Engineer: The target is the toxin component of a Bacillota toxin-antitoxin system: MLTDLFLAQLKQWAAEDPEITALLVVGSYARGTNKADSDLDLVILTSRKADMVKGPSFVARFGDVERQQTEEYGACTSVRAWYRDGREIEFGLVEPSWASVPLDSGTHRVLSDGYLVLADKEGLFTDLKL

The starting binder is a nanobody: QVQLQESGGGLVQPGGSLRLSCAASGLTSNNYDRSWYRQAPGKERELVATTTGGGGETQYADSVKGRFTISRDNAKNTVSLQMNSLKPEDTAVYYCNLEIITKIYYGEYWGQGTQVTVSS

Predicted complex (target, then binder):
């Protein structure tokens, strides 16, 4: 369910919000191994994570939200949204330091599993060696 | 923000029992793997017991099977190690370990350790 229209919506969101530093696809969609019922996994590098997780209202940009759930994993806050049209999307929110070099082993592992860059305003991923 | 606090270590005679506890703060999820490791003087740190996040499946080092039991309390975000029939070779610093592996995040956290001494 990662259509050209939805991709454009994600890229526009990142471009409009000055606090979003980068936006990545990870997981099965990044590898091209996704199935029809696969969730879409995103990592958002943002300097205002604490504000974005309040509500969070940004999920409504992408459709009519049926249910949402927030979980804390230390440095990562996961916002999962289930949309009325059947999409399931996980928004992983981290501070930009998540991608600071040298990469911690956790970040290295996530990126080594496969990623696609939808936005990267500071070139954090341009010359990244894994 | 993630902090682990171990407790329950001490001095005990051979054949005795101790219960170690590890409390986690800074997490709202309970879906993570929890382990106890130990390190005796001059030896490598070794895995003692693990309980998985989802199903709670347990695994034990051969040296502790039948004597040690790992358990968890998700409401209190704690993991415990019941140690029975203690032997001098169980003397070590015991460490709590938490491991979170998801598609979007990997994190590993260690406690400071608690000393267990089994001596007559």
């Amino acid at each position: 369910m990662l259509t050209d229209l939805f991709l454009a919506q994600l890229k526009q969101w990142a471009a409009e919000d000055p606090e979003i530093t980068a936006l990545l696809v990870v997981g099965s969609y990044a590898r091209g191994t996704n199935k029809a019922d696969s969730d879409l996994d995103l990592v958002i590098l943002t300097s205002r994570k604490a504000d974005m997780v309040k509500g969070p209202s940004f999920v409504a940009r992408f459709g009519d939200v049926e249910r949402q759930q927030t979980e804390e994993y230390g440095a990562c806050t996961s916002v999962r949204a289930w949309y009325r049209d059947g999409r399931e999307i996980e928004f992983g929110l981290v501070e930009p330091s998540w991608a600071s070099v040298p990469l911690d082993s956790g970040t290295h592992r996530v990126l080594s599993d496969g990623y696609l860059v939808l936005a990267d305003k500071e070139g954090l991923f341009t010359d990244l060696k894994l | 923000q993630v902090q682990l606090q171990e407790s329950g270590g001490g001095l005990v005679q051979p054949g005795g029992s101790l219960r170690l506890s590890c409390a986690a703060s800074g997490l709202t999820s309970n879906n993570y793997d929890r382990s106890w490791y130990r390190q005796a003087p001059g030896k490598e740190r070794e895995l003692v017991a693990t309980t998985t996040g989802g199903g709670g499946e347990t695994q034990y080092a051969d040296s502790v099977k039948g004597r040690f039991t790992i358990s968890r309390d998700n409401a209190k975000n704690t993991v415990s190690l019941q140690m029975n029939s203690l032997k001098p070779e169980d003397t070590a610093v015991y460490y709590c370990n938490l491991e979170i592996i998801t598609k979007i995040y990997y994190g590993e956290y260690w406690g400071q350790g608690t000393q267990v001494t089994v001596s007559s």

Where do they meet?

Analyst: On the target's strands and loops, and an adjoining helix. The binder's CDR1 and CDR3 loops surround target Y73. Binder K103 forms salt bridges with target D39 and D41, I104 rests on the strands, and Y106 reaches the helix. All structures and outcomes here are computed predictions, not measurements. Numbering runs sequentially along each chain, without an antibody scheme.

Engineer: Trial 1 makes the binder mutations I100->W and Y106->W. I100 grazes target Y73, while Y106 lies against target G106 and R109. What happens?

Analyst: The variant underperforms the starting design in silico and has no reliable pose. Tryptophan may be too bulky at one or both positions.

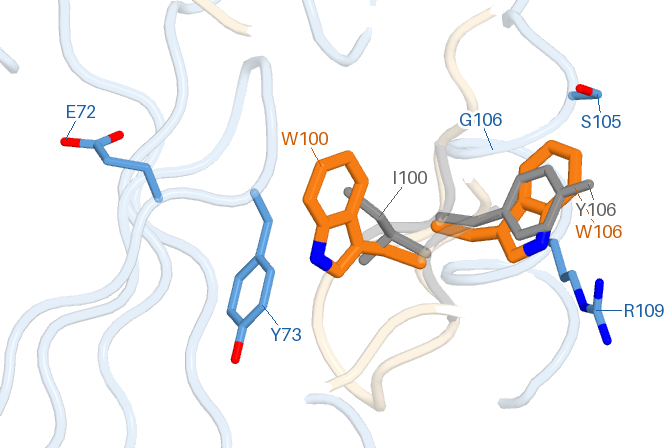
Y106->W and I100->W near target Y73, G106 and R109, with old side chains gray, new ones orange and target residues blue. Here and below, any dashes link polar atoms that lie close in one sampled model; the text counts only contacts that most of the models share.

Engineer: Trial 2 combines L27->Y, Y105->R and Y106->I. L27 touches target Y73, and Y106 the helix. Y105 contacts target Y73 and C76 and hydrogen-bonds to the Y73 backbone.

Analyst: This also underperforms the start. Its placement is uncertain, but losing two aromatic rings from CDR3 could cost packing.

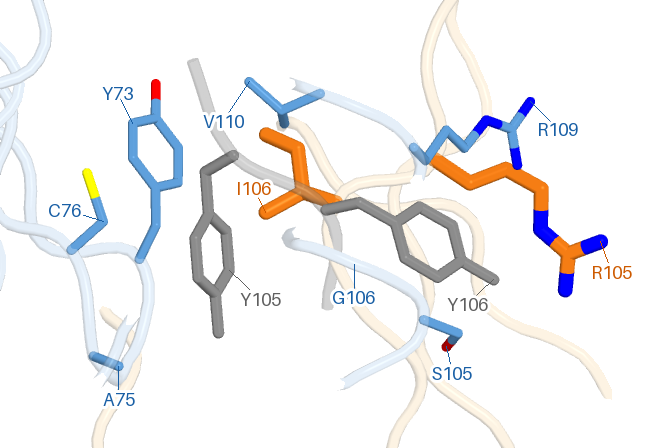
Y106->I and Y105->R, overlaid on the earlier pose, near target Y73, C76 and R109.

Engineer: Trial 3 replaces the same tyrosines, beside target Y73 and the helix, through Y105->G and Y106->D.

Analyst: The starting design outperforms it in silico. No dependable pose emerges. Glycine removes a whole side chain and may loosen the loop, though the aspartate could also contribute.

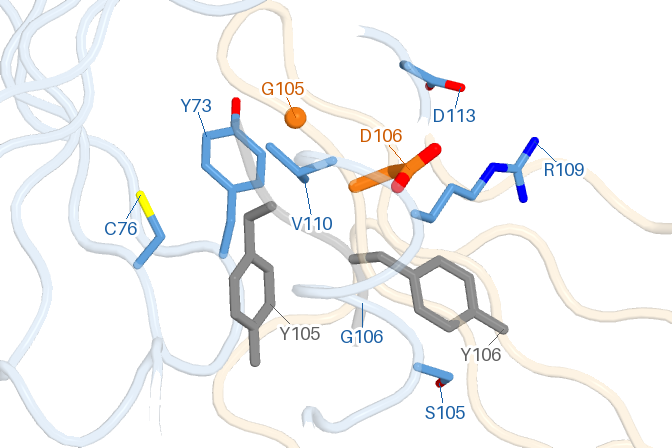
Y106->D and Y105->G with target Y73, C76, R109 and D113.

Engineer: Trial 4 pairs T28->Q with Y105->F. T28 touches target E72 and bonds to its backbone, while Y105 bonds to the backbone of target Y73.

Analyst: The pair outperforms the start in silico and becomes the best design so far. Q28 makes a backbone-to-backbone hydrogen bond with target E72. F105 gives up the tyrosine's bond but rests against target Y73, A75 and C76. Binder S29 now bonds to target E71, binder Y109 bonds to the Y73 backbone, and I104 reaches target D41. Both loops may sit better, though this trial cannot separate the mutations.

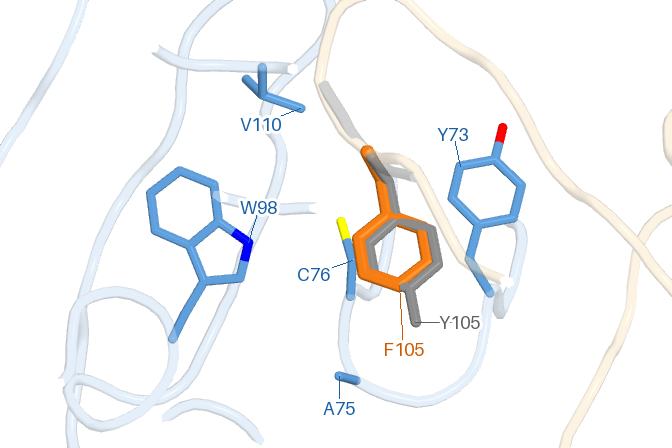
Y105->F among target Y73, A75, C76 and W98.

Engineer: Trial 5 adds G26->Q, I104->L and Y109->R. G26 skims target E72 and G74, I104 contacts target D41, V43, C76 and E90, and Y109 has that new backbone bond.

Analyst: It underperforms the best design so far by a wide margin, with no trustworthy pose. The strand surface may prefer isoleucine's branching to leucine's, but any of the three mutations could be responsible.

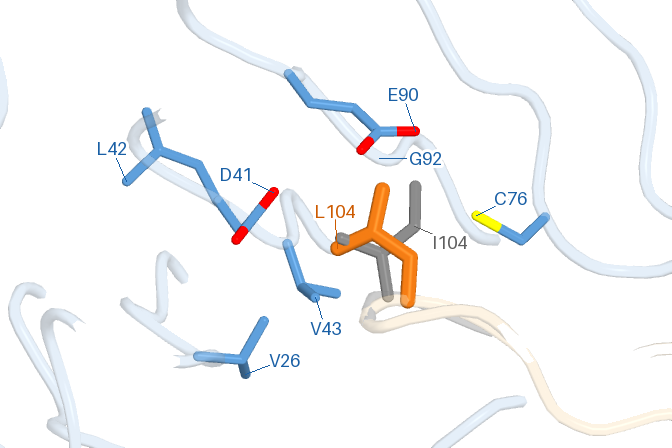
I104->L beside target D41, V43, C76 and E90.

Engineer: Trial 6 is T102->L alone. The threonine lies against target Y73.

Analyst: Leucine outperforms it in silico and is carried forward. L102 still touches Y73, and probably offers the ring more nonpolar surface. Binder S29 gains a hydrogen bond to Y73, K103 touches target G27, and I104 reaches target G92.

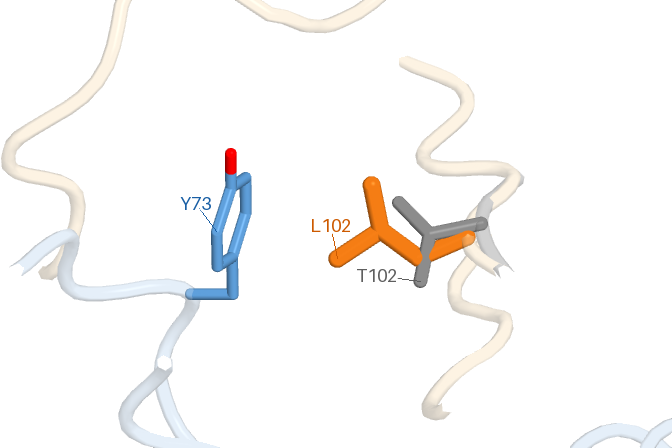
T102->L next to target Y73.

Engineer: Trial 7 makes F105->W and Y106->P. F105 now contacts target Y73, A75, C76 and W98, and Y106 remains on the helix.

Analyst: The variant heavily underperforms and cannot be placed with confidence. Tryptophan may crowd the site, or proline may distort CDR3.

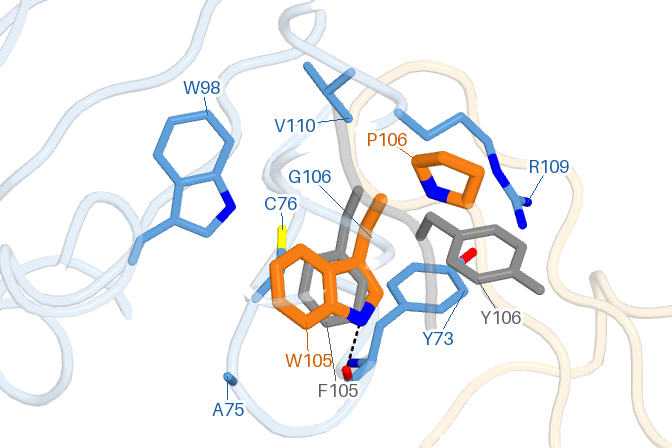
F105->W and Y106->P near target C76, W98, G106 and R109.

Engineer: Trial 8 is the reversion Q28->T. The glutamine touches target E72, and their backbones share a hydrogen bond.

Analyst: Reverting underperforms in silico, so glutamine stays. Threonine keeps both interactions and even adds a bond to the E72 backbone, while binder K103 loses target G27. The local contacts do not explain the preference.

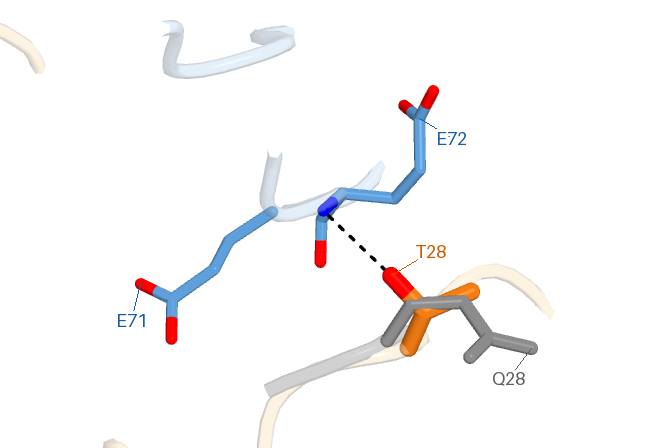
Q28->T beside target E71 and E72.

Engineer: In trial 9, F105->I replaces the ring that meets target Y73, A75, C76 and W98. How does that fare?

Analyst: It underperforms the best design so far. Isoleucine keeps Y73 and C76 but misses A75 and W98, and binder I104 loses target D41. This patch seems to need the ring's reach as well as a hydrophobic side chain.

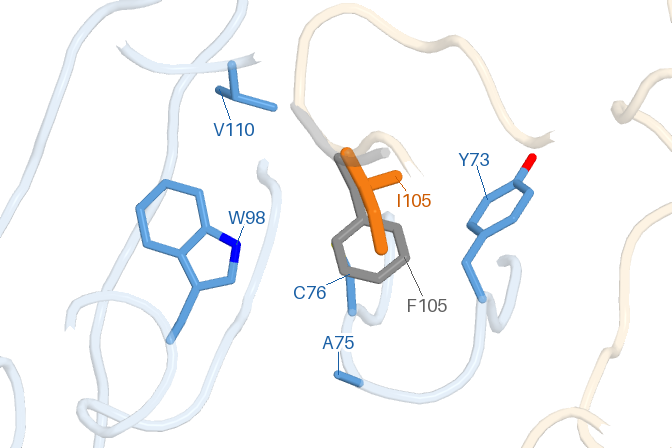
F105->I among target Y73, A75, C76 and W98.

Engineer: Trial 10 combines G26->S, I101->N and Y106->S. G26 now shares a backbone hydrogen bond with target G74, I101 brushes target R109, and Y106 covers target G106 and R109.

Analyst: Together they underperform in silico. S26 only grazes G74, N101 bonds to R109, and S106 retains just target G106. Binder N31 gains bonds to target E71 and Y73, and binder Y32 to the Y73 backbone. However, I104 loses target C76 and F105 loses target W98. The lost packing may outweigh the added hydrogen bonds.

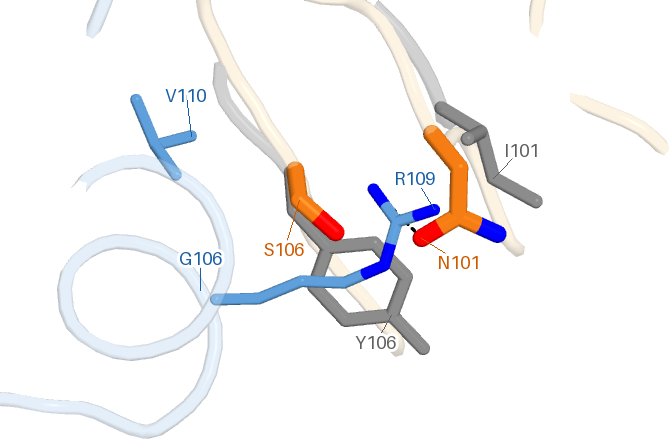
Y106->S and I101->N with target G106, R109 and V110.

Engineer: Trial 11 makes Q28->T, G54->R and Y106->E. Q28 sits on target E72 and Y106 on the helix, while G54 has no consistent contact.

Analyst: It roughly matches the best design so far and is not kept. E106 touches target G106, R109 and V110 and forms a salt bridge with R109. T28 behaves as in trial 8, and R54 finds no lasting partner. The salt bridge might offset the reversion's cost, but its effect is not isolated.

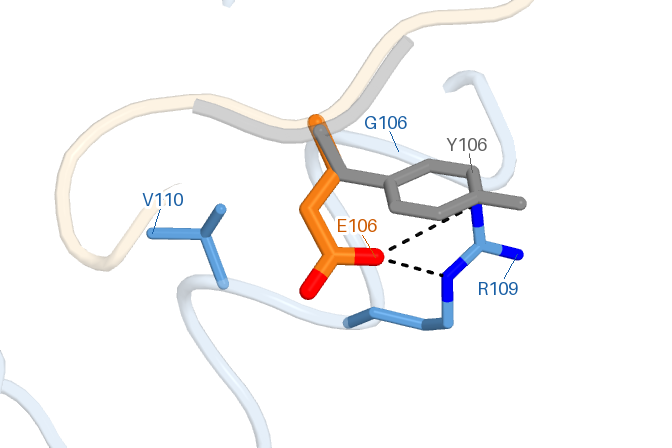
Y106->E against target G106, R109 and V110.

Engineer: Trial 12 brings L27->V, I101->F and Y106->R. L27 contacts target Y73, I101 skims target R109, and Y106 rests on the helix.

Analyst: This set underperforms in silico. V27 still touches Y73, while F101 has no stable contact. R106 lies against target G106, R109 and V110, bringing two positive charges close. Repulsion is one possible cause, and a poorer fit at binder position 27 or 101 is another.

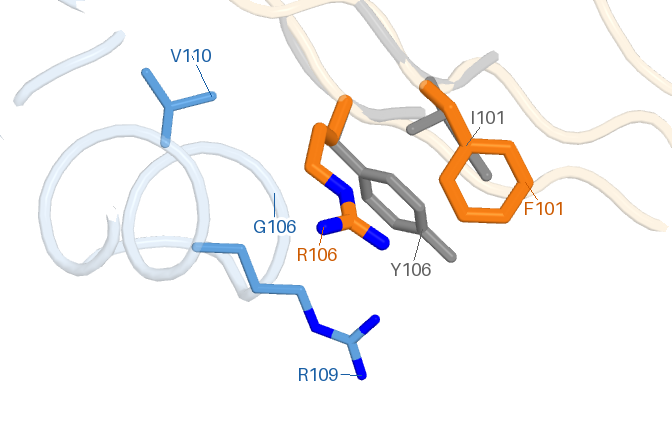
Y106->R and I101->F near target G106, R109 and V110.

Engineer: Trial 13 combines G26->S, R34->M and I101->N. G26 bonds to the backbone of target G74, R34 has no regular target contact, and I101 grazes target R109.

Analyst: The combination outperforms the best design so far and replaces it. S26 keeps the backbone bond, M34 stays out of the interface, and N101 only brushes R109. Binder N31 gains hydrogen bonds to target E71 and Y73, though K103 loses target G27. Trial 10 shares two of these mutations, so the difference presumably comes from keeping Y106, from an indirect effect of M34, or both.

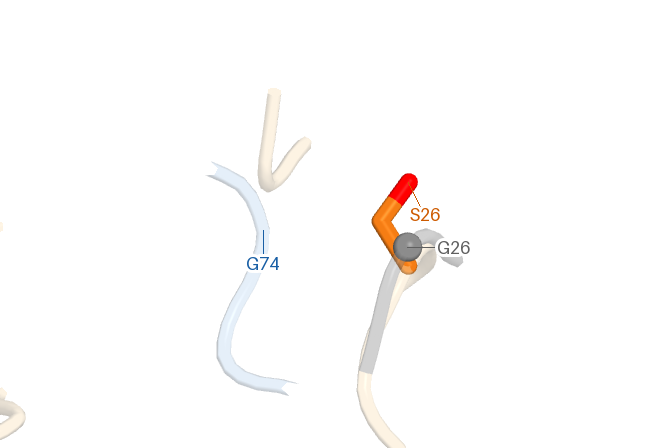
G26->S beside target G74.

Engineer: Trial 14 makes N31->H, I100->Y and I104->R. N31 has those new bonds, I100 now rests on target Y73, and I104 contacts target D41, V43, C76, S78, E90 and G92.

Analyst: It underperforms badly in silico, leaving no credible pose. Despite the nearby acids, arginine may not fit where isoleucine nestles. The two changes around Y73 could also be to blame.

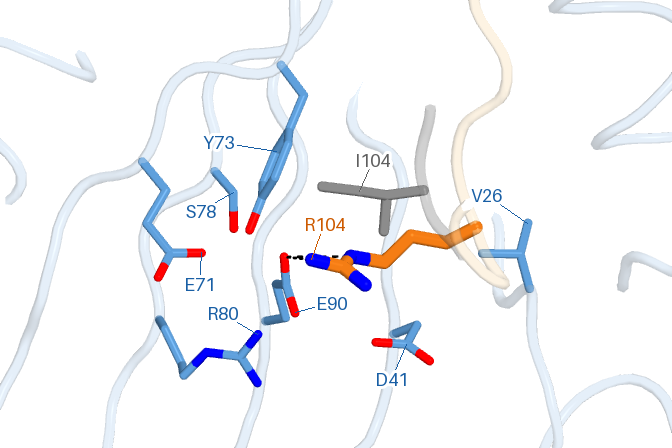
I104->R near target D41, S78, R80 and E90.

Engineer: Trial 15 is Y106->R by itself, replacing the ring on target G106 and R109.

Analyst: The variant ties, more or less, with the best design so far, and tyrosine stays. Arginine keeps both contacts and adds target V110, which may balance its closeness to the positive R109. That points toward L27->V or I101->F as the trouble in trial 12, although the background differs.

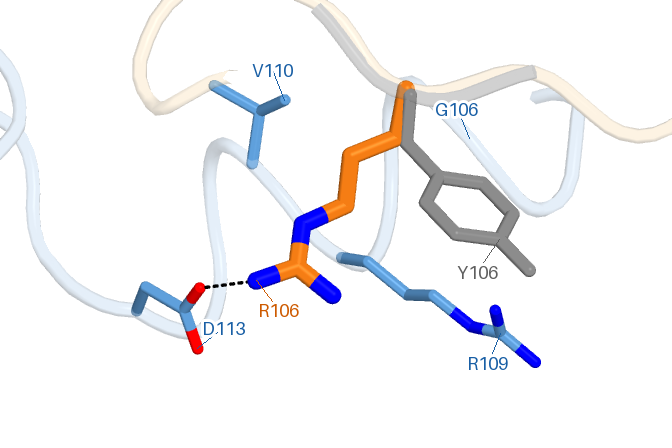
Y106->R with target G106, R109, V110 and D113.

Engineer: Which design comes out best overall?

Analyst: The one from trial 13, which far outperforms the start in silico and has a confidently predicted interface. It carries G26->S, T28->Q, R34->M, I101->N, T102->L and Y105->F: QVQLQESGGGLVQPGGSLRLSCAASSLQSNNYDMSWYRQAPGKERELVATTTGGGGETQYADSVKGRFTISRDNAKNTVSLQMNSLKPEDTAVYYCNLEINLKIFYGEYWGQGTQVTVSS

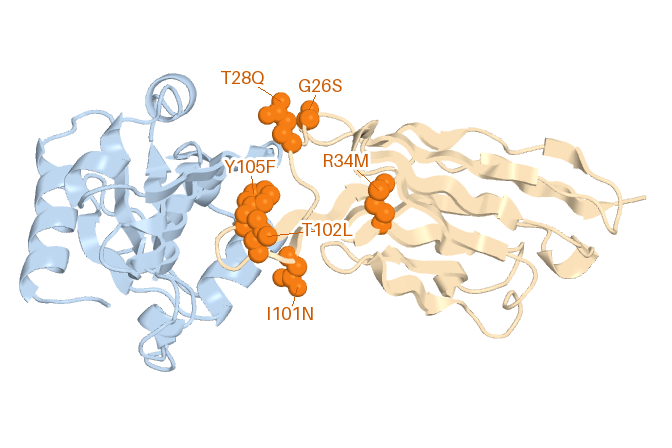
The whole final complex, with the target pale blue, the binder pale orange and side chains that differ from the start as orange spheres.

Engineer: What does this target want from a binder?

Analyst: The predictions favor surrounding target Y73 with nonpolar side chains, here binder L27, I100 and L102, while small polar S29 and N31 bond to target E71 and Y73. Binder positions 26 and 28 add backbone bonds, with glutamine preferred over threonine at 28.

In CDR3, they favor a phenyl ring at 105 that reaches target A75, C76 and W98. The best design also keeps branched I104 on the strands and positive K103 beside target D39 and D41, although I104 is never changed alone and K103 never at all. Binder position 106 appears more tolerant, provided its side chain is long enough to lie along target R109.

The predictions argue against shrinking 105 to isoleucine. With less certainty, because these mutations come in groups, they also discourage replacing I104, large aromatics at 100, and proline or short side chains at 106. Extra hydrogen bonds are not expected to help binding if they come at the cost of the CDR3 packing.